# Reading a minibinder interface on Fas apoptotic inhibitory molecule 1

How does a bundle of helices grip a surface that is partly greasy and partly charged? This site on Fas apoptotic inhibitory molecule 1 mixes phenylalanine and methionine with threonines, aspartates and exposed backbone. Covering nonpolar atoms is generally favorable, but polar groups stripped of water need new partners.

The target sequence: MSGDLVGVWEVALSDGVHRIEFEHGTTTGKRVICIDGKEVVRRDWMFKLVGKETFNVGGTDTKATINIDAISGFAYEYTLEINGRSLKSYMENRSKITNTWLLNLDGADCRIVLEKDTMDIWCNGQKMETAGEFVDDGTETHFMIGDHDCCIKAVSSGRRREGIIHSLLVDGTEISSSPE

The starting minibinder, 93 residues long: PSLEVIIVKERLKKINKKFRKIVEEGGLESEEAIKRYIELVKQLIEIAEKYSKNPLLRNDLIRLAQVLFNYEDIEESDEIRELKSKALSILRQ

Modelled complex:
Amino acid sequence: MSGDLVGVWEVALSDGVHRIEFEHGTTTGKRVICIDGKEVVRRDWMFKLVGKETFNVGGTDTKATINIDAISGFAYEYTLEINGRSLKSYMENRSKITNTWLLNLDGADCRIVLEKDTMDIWCNGQKMETAGEFVDDGTETHFMIGDHDCCIKAVSSGRRREGIIHSLLVDGTEISSSPE
Amino acid sequence: PSLEVIIVKERLKKINKKFRKIVEEGGLESEEAIKRYIELVKQLIEIAEKYSKNPLLRNDLIRLAQVLFNYEDIEESDEIRELKSKALSILRQ
């Protein structure tokens, strides 16, 4: 653990959950950003000790900004924004337009994400090829993970304001959703 | 894939992008947002009438219809219900 480590954030995106680590040298202005253990920004010296660093996260065209603000003469505040929104606001809005399922297939962990605003489906960072179908009470979206037949069923609740319910079936077995 | 197919796929992507912008701006809360939504549904129908049987475009059409019609909190006026019924009759073939 570096003595200059001042920020650690986790960001759940469709392609994966990403860990962002930020180091700041309060004498030199050093800035180091690692994403999932890989260094993506290094500045060994900065004239200004406050400011912003903007960088890409993951494979979903997502931008992050770390804000460095002075609280007092020797204390700093470090905050993370995603696409111009606070991390909290971004994650809250995102939870409304995505569904996530976590399961184990053939001994391997799988994270399946549905983006309801595009109908894109992600499996462990890979965007899946899908086929949609209209059925009597909603829609079905079919895709394959290896040899496993997968289907997301979208069913309207008609009379209720709860809207559309999305359910994942893998080889005919319904998988419980997971909040992220 | 022909140039025509590529152009139509881009038209469908633009419709999706415009819908996502309506959602980002507060959803179907205002009369103006609802009018913009209805225009997008009409554009989907126009494209579907011509291309619903094209195997290179059919899945893209169904996906856009899923996006537009499965979005929550849509109060269905008679006009919206009629347009949805028309789109589904075209795409179920």
């Amino acid at each position: 653990m570096s003595g200059d480590l001042v920020g650690v954030w986790e960001v759940a995106l469709s392609d994966g959950v990403h860990r962002i680590e930020f180091e700041h040298g309060t004498t030199t202005g050093k800035r180091v950003i690692c994403i999932d253990g890989k260094e993506v920004v290094r500045r060994d010296w900065m004239f200004k000790l406050v400011g912003k660093e903007t960088f890409n996260v993951g494979g979903t065209d997502t931008k992050a900004t770390i804000n460095i603000d002075a609280i007092s003469g020797f204390a700093y505040e470090y905050t993370l924004e995603i696409n111009g929104r606070s991390l909290k606001s971004y994650m809250e809005n995102r939870s409304k337009i995505t569904n996530t399922w976590l399961l184990n297939l053939d001994g391997a962990d799988c994270r399946i994400v549905l983006e309801k605003d595009t109908m894109d489906i992600w499996c462990n960072g890979q965007k899946m090829e899908t086929a949609g179908e209209f059925v009597d009470d909603g829609t079905e979206t079919h895709f394959m993970i290896g040899d496993h037949d997968c289907c997301i069923k979208a069913v309207s609740s008609g009379r209720r304001r709860e809207g559309i319910i999305h359910s994942l079936l893998v080889d005919g077995t319904e998988i419980s959703s997971s909040p992220e | 894939p022909s140039l025509e197919v590529i152009i139509v796929k881009e038209r469908l992507k633009k419709i999706n992008k415009k819908f996502r912008k309506i959602v980002e701006e507060g959803g179907l809360e205002s009369e103006e947002a609802i009018k913009r939504y209805i225009e997008l549904v009409k554009q989907l129908i126009e494209i579907a009438e011509k291309y619903s049987k094209n195997p290179l475009l059919r899945n893209d059409l169904i996906r856009l219809a899923q996006v537009l019609f499965n979005y929550e909190d849509i109060e269905e006026s008679d006009e919206i219900r009629e347009l949805k019924s028309k789109a589904l009759s075209i795409l179920r073939q």

Every structure and outcome here is computed, and none is measured in a lab.

In the starting model, the binder's third helix lies across target Met119 and Phe134, with support from helices 1 and 4. A script picks the swaps, and each variant is compared with its parent, the best design up to that point.

## p.Asn59Val/p.Gln66Tyr

The p.Asn59Val/p.Gln66Tyr variant scores far below the parent. Both positions sit on binder helix 3. In the parent, Asn59 hydrogen-bonds to the target backbone at Thr130 and Gly132, while Gln66 rests against target Met119 and bonds to Thr139 and Thr141. Valine has no polar tip and tyrosine needs much more room, so either could be responsible. The variant cannot be placed reliably on the target, leaving its contacts unknown.

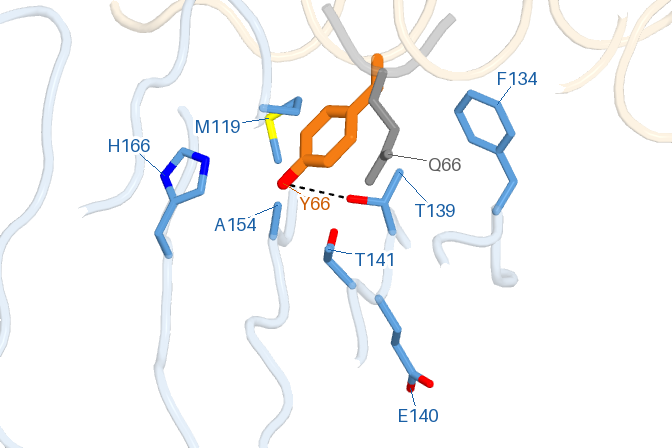
Binder p.Gln66Tyr, with the old side chain gray and the new one orange, near target Met119, Thr139 and Thr141 in blue. Throughout, dashed lines are the polar contacts of just the one model drawn; some don't hold up in repeat predictions, and the text doesn't count them.

## p.Gln66Thr

On its own, p.Gln66Thr scores below the parent. Threonine still touches target Met119 and Thr139 but loses the hydrogen bonds to Thr139 and Thr141, probably because it is too short. Gains elsewhere, including a salt bridge from binder Arg20 to target Asp117, do not make up the difference.

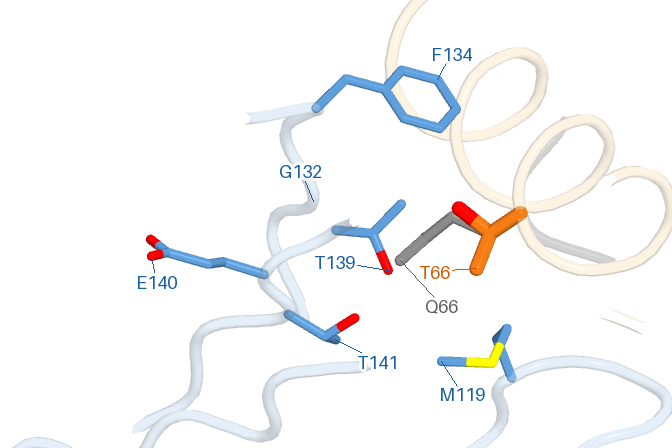
Binder p.Gln66Thr beside target Met119, Thr139 and Thr141.

## p.Arg63Leu/p.Val67Asp

With p.Arg63Leu/p.Val67Asp, the design scores far below its parent. On helix 3, binder Arg63 normally forms a salt bridge with target Asp120, and binder Val67 nestles against target Asp117, Thr118 and Met119. No dependable complex emerges for the variant. A plausible reason is that the swaps remove a positive charge and add a negative one beside an already acidic patch.

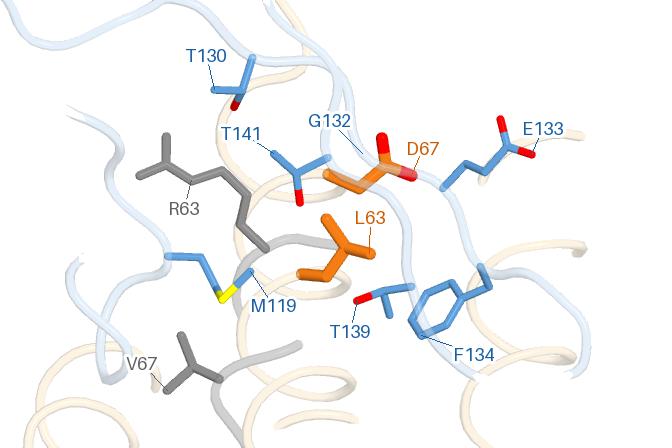
Binder p.Arg63Leu/p.Val67Asp with target Met119, Thr130 and Phe134.

## p.Gln66Met/p.Leu88Phe

The pair p.Gln66Met/p.Leu88Phe scores about level with the parent and is not kept. Methionine gives up glutamine's hydrogen bonds but lies along target Met119, Gly132, Glu133 and Thr139. On helix 4, binder Phe88 meets target Phe134 as leucine does, and binder Asp73 gains a bond to target Ser156. The hydrogen bonds at position 66 thus seem replaceable when other contacts compensate.

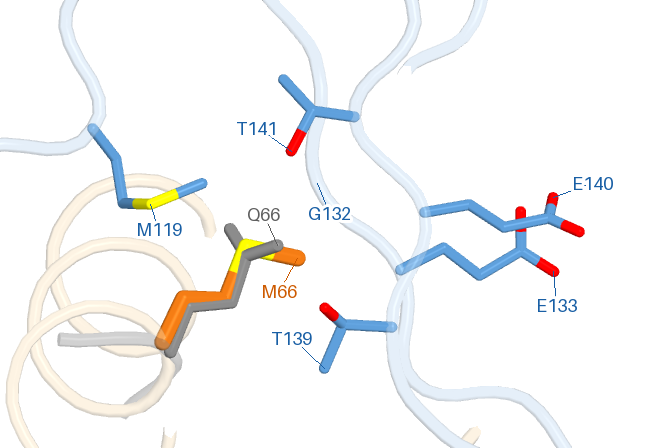
Binder p.Gln66Met among target Met119, Gly132, Glu133 and Thr139.

## p.Asn59Arg/p.Arg63Tyr

Combining p.Asn59Arg/p.Arg63Tyr puts the score far below the parent's. The swaps replace the side chains that engage the target's Thr130 and Gly132 backbone and its Asp120, and the binder's position becomes uncertain. An arginine one helical turn away apparently cannot stand in for binder Arg63, though either swap may do harm of its own.

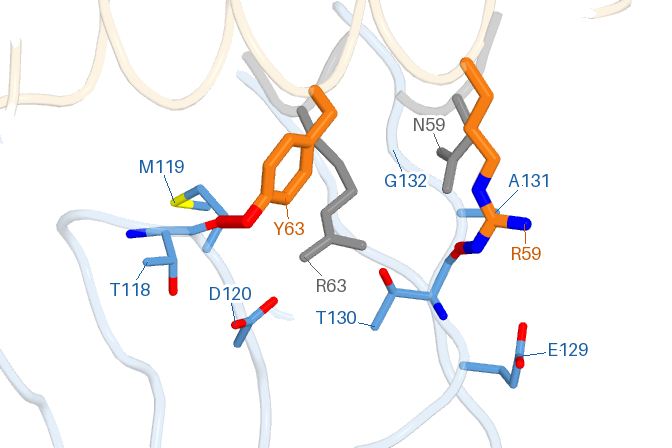
Binder p.Asn59Arg/p.Arg63Tyr near target Asp120, Thr130 and Gly132.

## p.Leu88Ile

The single swap p.Leu88Ile scores above the parent. Both isomers touch target Phe134 from helix 4, so the visible change lies a turn away: binder Arg92 now reaches target Phe134 and Val135 and forms a salt bridge with Asp136. Branching closer to the backbone may let the helix settle differently. Ile88 is carried forward in the new parent.

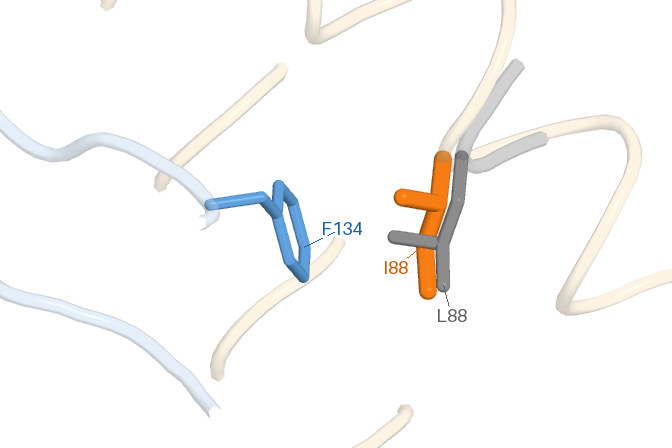
Binder p.Leu88Ile next to target Phe134.

## p.Arg63Val/p.Asp73Asn

The p.Arg63Val/p.Asp73Asn variant scores below this parent. Binder Val63 touches target Met119 but cannot pair with Asp120. In the binder loop after helix 3, Asn73 keeps the contact with target Gly163 and adds a hydrogen bond to Ser156. The missing salt bridge is the likelier cost, although the swaps are not tested separately.

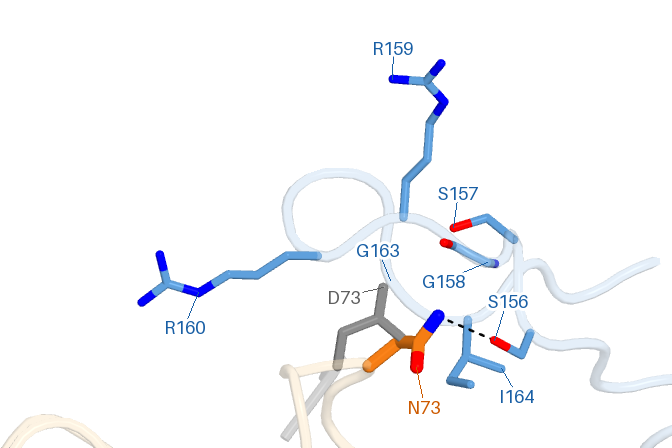
Binder p.Asp73Asn alongside target Ser156, Ser157 and Gly163.

## p.Arg20Tyr/p.Gln66Leu

Together, p.Arg20Tyr/p.Gln66Leu score far below the parent. On helix 1, binder Tyr20 still meets target Asp117, though without a positive charge. Binder Leu66 touches target Phe134 and Thr139, losing both Met119 and the threonine hydrogen bonds. The whole binder shifts, and its Arg92 leaves target Val135. Branched leucine may fit this space less well than flexible methionine, but Tyr20 could share the blame.

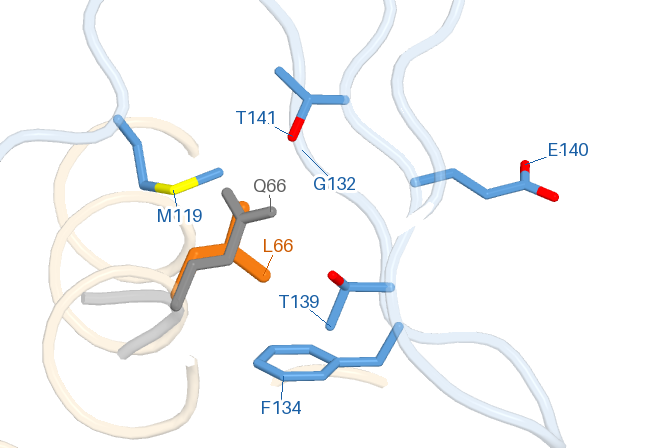
Binder p.Gln66Leu with target Met119, Phe134, Thr139 and Thr141.

## p.Asn16Lys/p.Arg63Tyr

For p.Asn16Lys/p.Arg63Tyr, the score falls far below the parent's. In the parent, Asn16 on binder helix 1 bonds to the backbone of target Asp117, while binder Arg63 pairs with target Asp120. The variant yields no trustworthy arrangement to inspect, perhaps because it disturbs two anchors on the same short stretch of target.

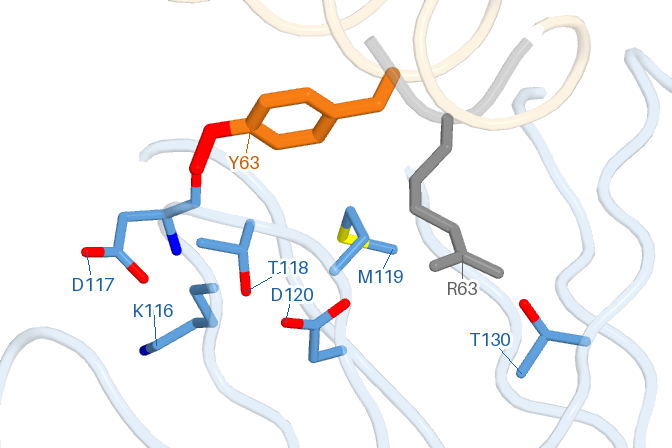
Binder p.Arg63Tyr near target Asp117, Thr118, Met119 and Asp120.

## p.Asn59Gln/p.Asn70Tyr

The p.Asn59Gln/p.Asn70Tyr variant scores above the parent. Binder Gln59 retains the backbone bond to target Gly132, drops the one to Thr130 and leans on Ala131. At the end of helix 3, binder Tyr70 trades a hydrogen bond to target Thr139 for broad contact with Phe134, Gly138, Thr139, Ala154 and Ile164.

Nearby, binder Gln66 gains target Phe134 and a bond to the Glu140 backbone. Binder Tyr71 reaches target Ile97, although binder Phe69 loses target Phe134. The new ring plausibly fills space that asparagine leaves open, but the credit belongs to the pair. Both swaps join Ile88 in the parent.

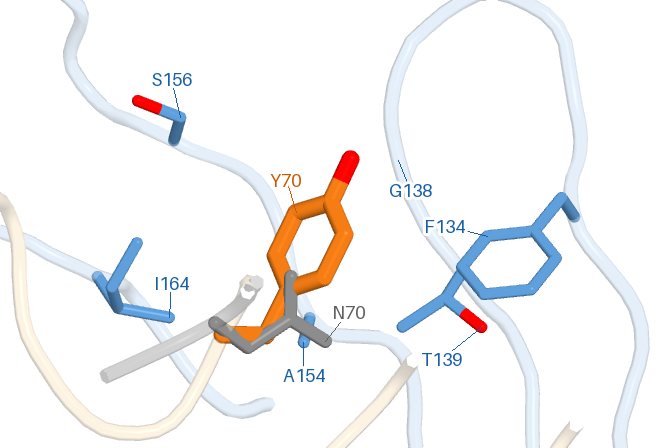
Binder p.Asn70Tyr among target Phe134, Gly138, Thr139, Ala154 and Ile164.

## p.Ile62Trp/p.Tyr70Trp

Adding two tryptophans to helix 3, p.Ile62Trp/p.Tyr70Trp scores below the parent. Binder Trp62 keeps target Gly132 and Phe134 and adds Glu133, while binder Trp70 loses target Ala154 and Ile164. Binder Gln66, Asp73 and Arg92 also shed contacts, which suggests that the extra bulk unsettles the surrounding fit.

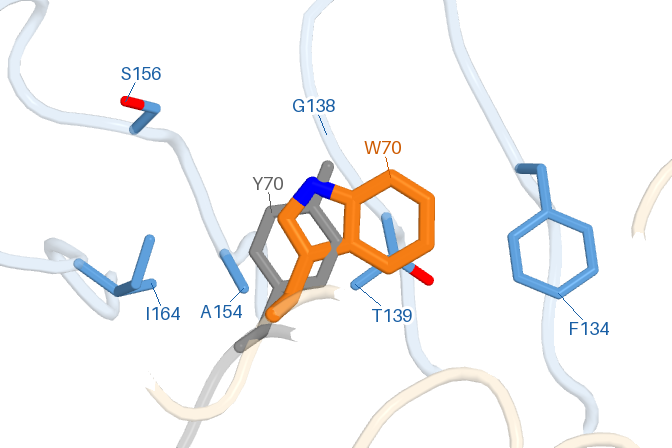
Binder p.Tyr70Trp beside target Phe134, Thr139, Ala154 and Ile164.

## p.Arg63Lys

With p.Arg63Lys, the score is essentially unchanged. Lysine preserves the salt bridge to target Asp120 and the contact with Met119. It gives up arginine's contact with target Thr118 and bond to Thr130, and binder Tyr70 slips away from target Ala154 and Ile164. Positive charge appears to be the main requirement here. The parent keeps arginine.

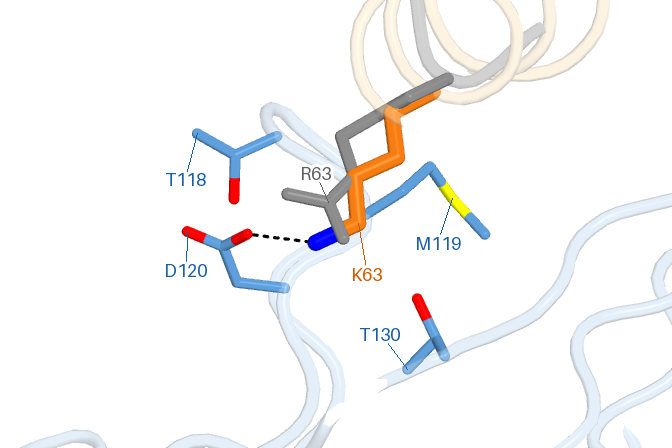
Binder p.Arg63Lys with target Thr118, Met119, Asp120 and Thr130.

## p.Ile62His/p.Glu72Ile

The p.Ile62His/p.Glu72Ile variant scores on a par with the parent and is set aside. Binder His62 only grazes target Gly132 and Phe134, where isoleucine sits snugly. Binder loop position 72 merely brushes target Ile164 with either side chain. Binder Tyr70 and Arg92 lose some contact too, so the contacts do not explain why the score holds.

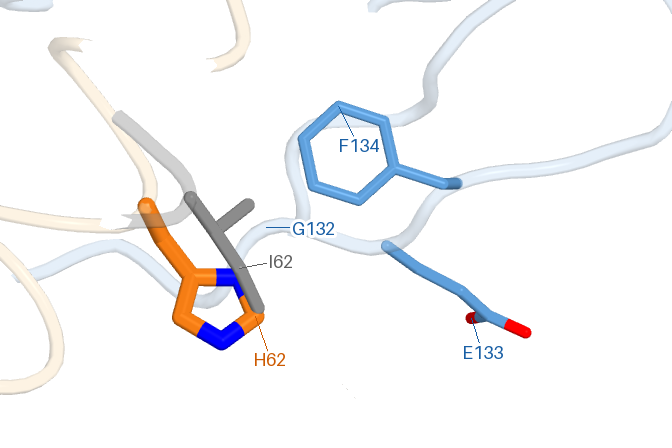
Binder p.Ile62His next to target Gly132, Glu133 and Phe134.

## p.Asp78Glu

Lengthening an acid with p.Asp78Glu leaves the score about where it is. This position on binder helix 4 has no lasting contact with the target in either form, and its charge stays the same. The parent retains aspartate.

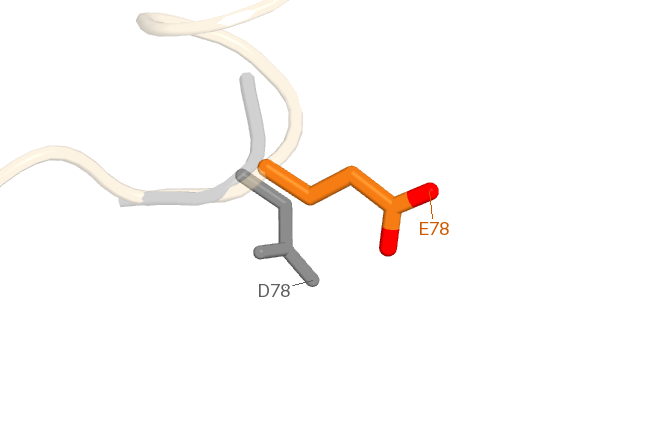
Binder p.Asp78Glu, with no target residue near enough to draw.

## p.Arg63Lys/p.Asp78Glu

The combination p.Arg63Lys/p.Asp78Glu scores much like the parent, as each swap does alone. Binder Lys63 again holds target Met119 and Asp120, while binder Glu78 finds no steady partner. Binder Tyr70 loses target Ala154 and Ile164, and binder Asp73 loses its bond to target Ser157, at no evident cost. Neither swap is kept.

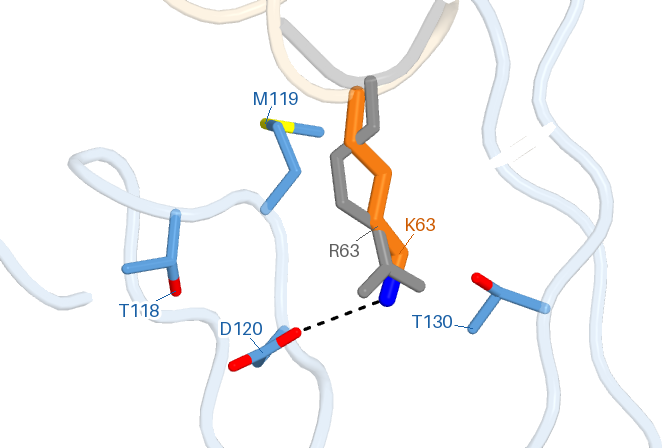
Binder p.Arg63Lys in the double swap, near target Met119, Asp120 and Thr130.

## p.Ala65Tyr/p.Tyr71Met

The p.Ala65Tyr/p.Tyr71Met variant scores roughly even with the parent, which stays in place. On helix 3, binder Tyr65 keeps target Phe134 and adds Thr139. In the binder loop, Met71 touches the same target residues as tyrosine: Ile97, Lys116 and Asp117. Binder Tyr70 gains target Val155, but both it and binder Gln66 lose target Phe134, and Gln66 drops its bond to target Glu140. Gains and losses may simply cancel.

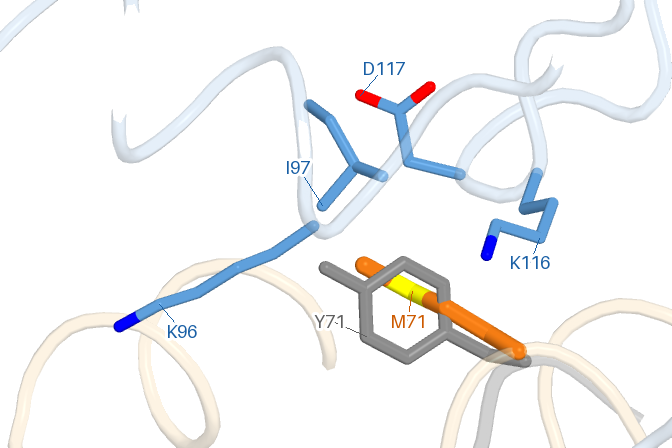
Binder p.Tyr71Met beside target Ile97, Lys116 and Asp117.

## The resulting design: p.Asn59Gln/p.Asn70Tyr/p.Leu88Ile

The best design in the series carries p.Asn59Gln/p.Asn70Tyr/p.Leu88Ile. It scores far above the start, and its interface is predicted with confidence.

Its sequence: PSLEVIIVKERLKKINKKFRKIVEEGGLESEEAIKRYIELVKQLIEIAEKYSKNPLLRQDLIRLAQVLFYYEDIEESDEIRELKSKAISILRQ

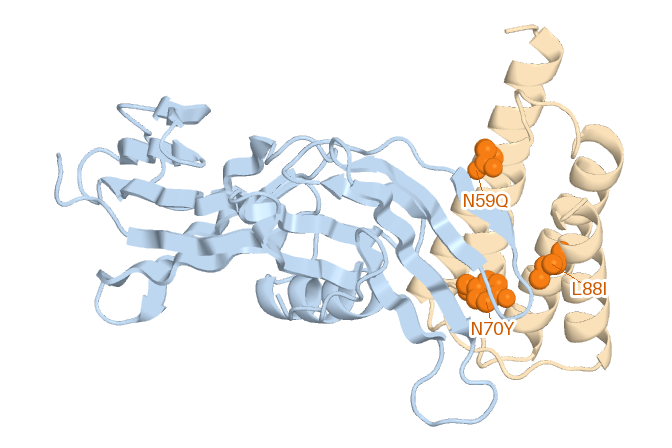
The whole complex, with the target pale blue, the binder pale orange and the side chains that differ from the start as orange spheres.

## What this target wants from a binder

The predictions favor a nonpolar collar around target Phe134, formed by binder Ile62, Ala65, Tyr70, Ile88 and Leu91. Shape counts: isoleucine outranks leucine at 88, accompanied by a salt bridge from binder Arg92 to target Asp136. Tyrosine at 70 is favored together with glutamine at 59, whose amide bonds to the target backbone.

Facing the target's acidic stretch from Asp117 to Asp120, the models prefer arginine or lysine at binder position 63, with a small nonpolar residue retained at 67. Binder position 66 suits a long, unbranched side chain: glutamine reaches the target threonines, and methionine is tolerated alongside binder Phe88. Binder positions 65, 71, 72 and 78 accept the swaps tried.

The predictions argue against shortening position 66 to threonine. On the less direct evidence of paired swaps, they also discourage leucine or tyrosine there, valine or arginine at 59, an uncharged residue at 63, an acid at 67, and tryptophans at both 62 and 70.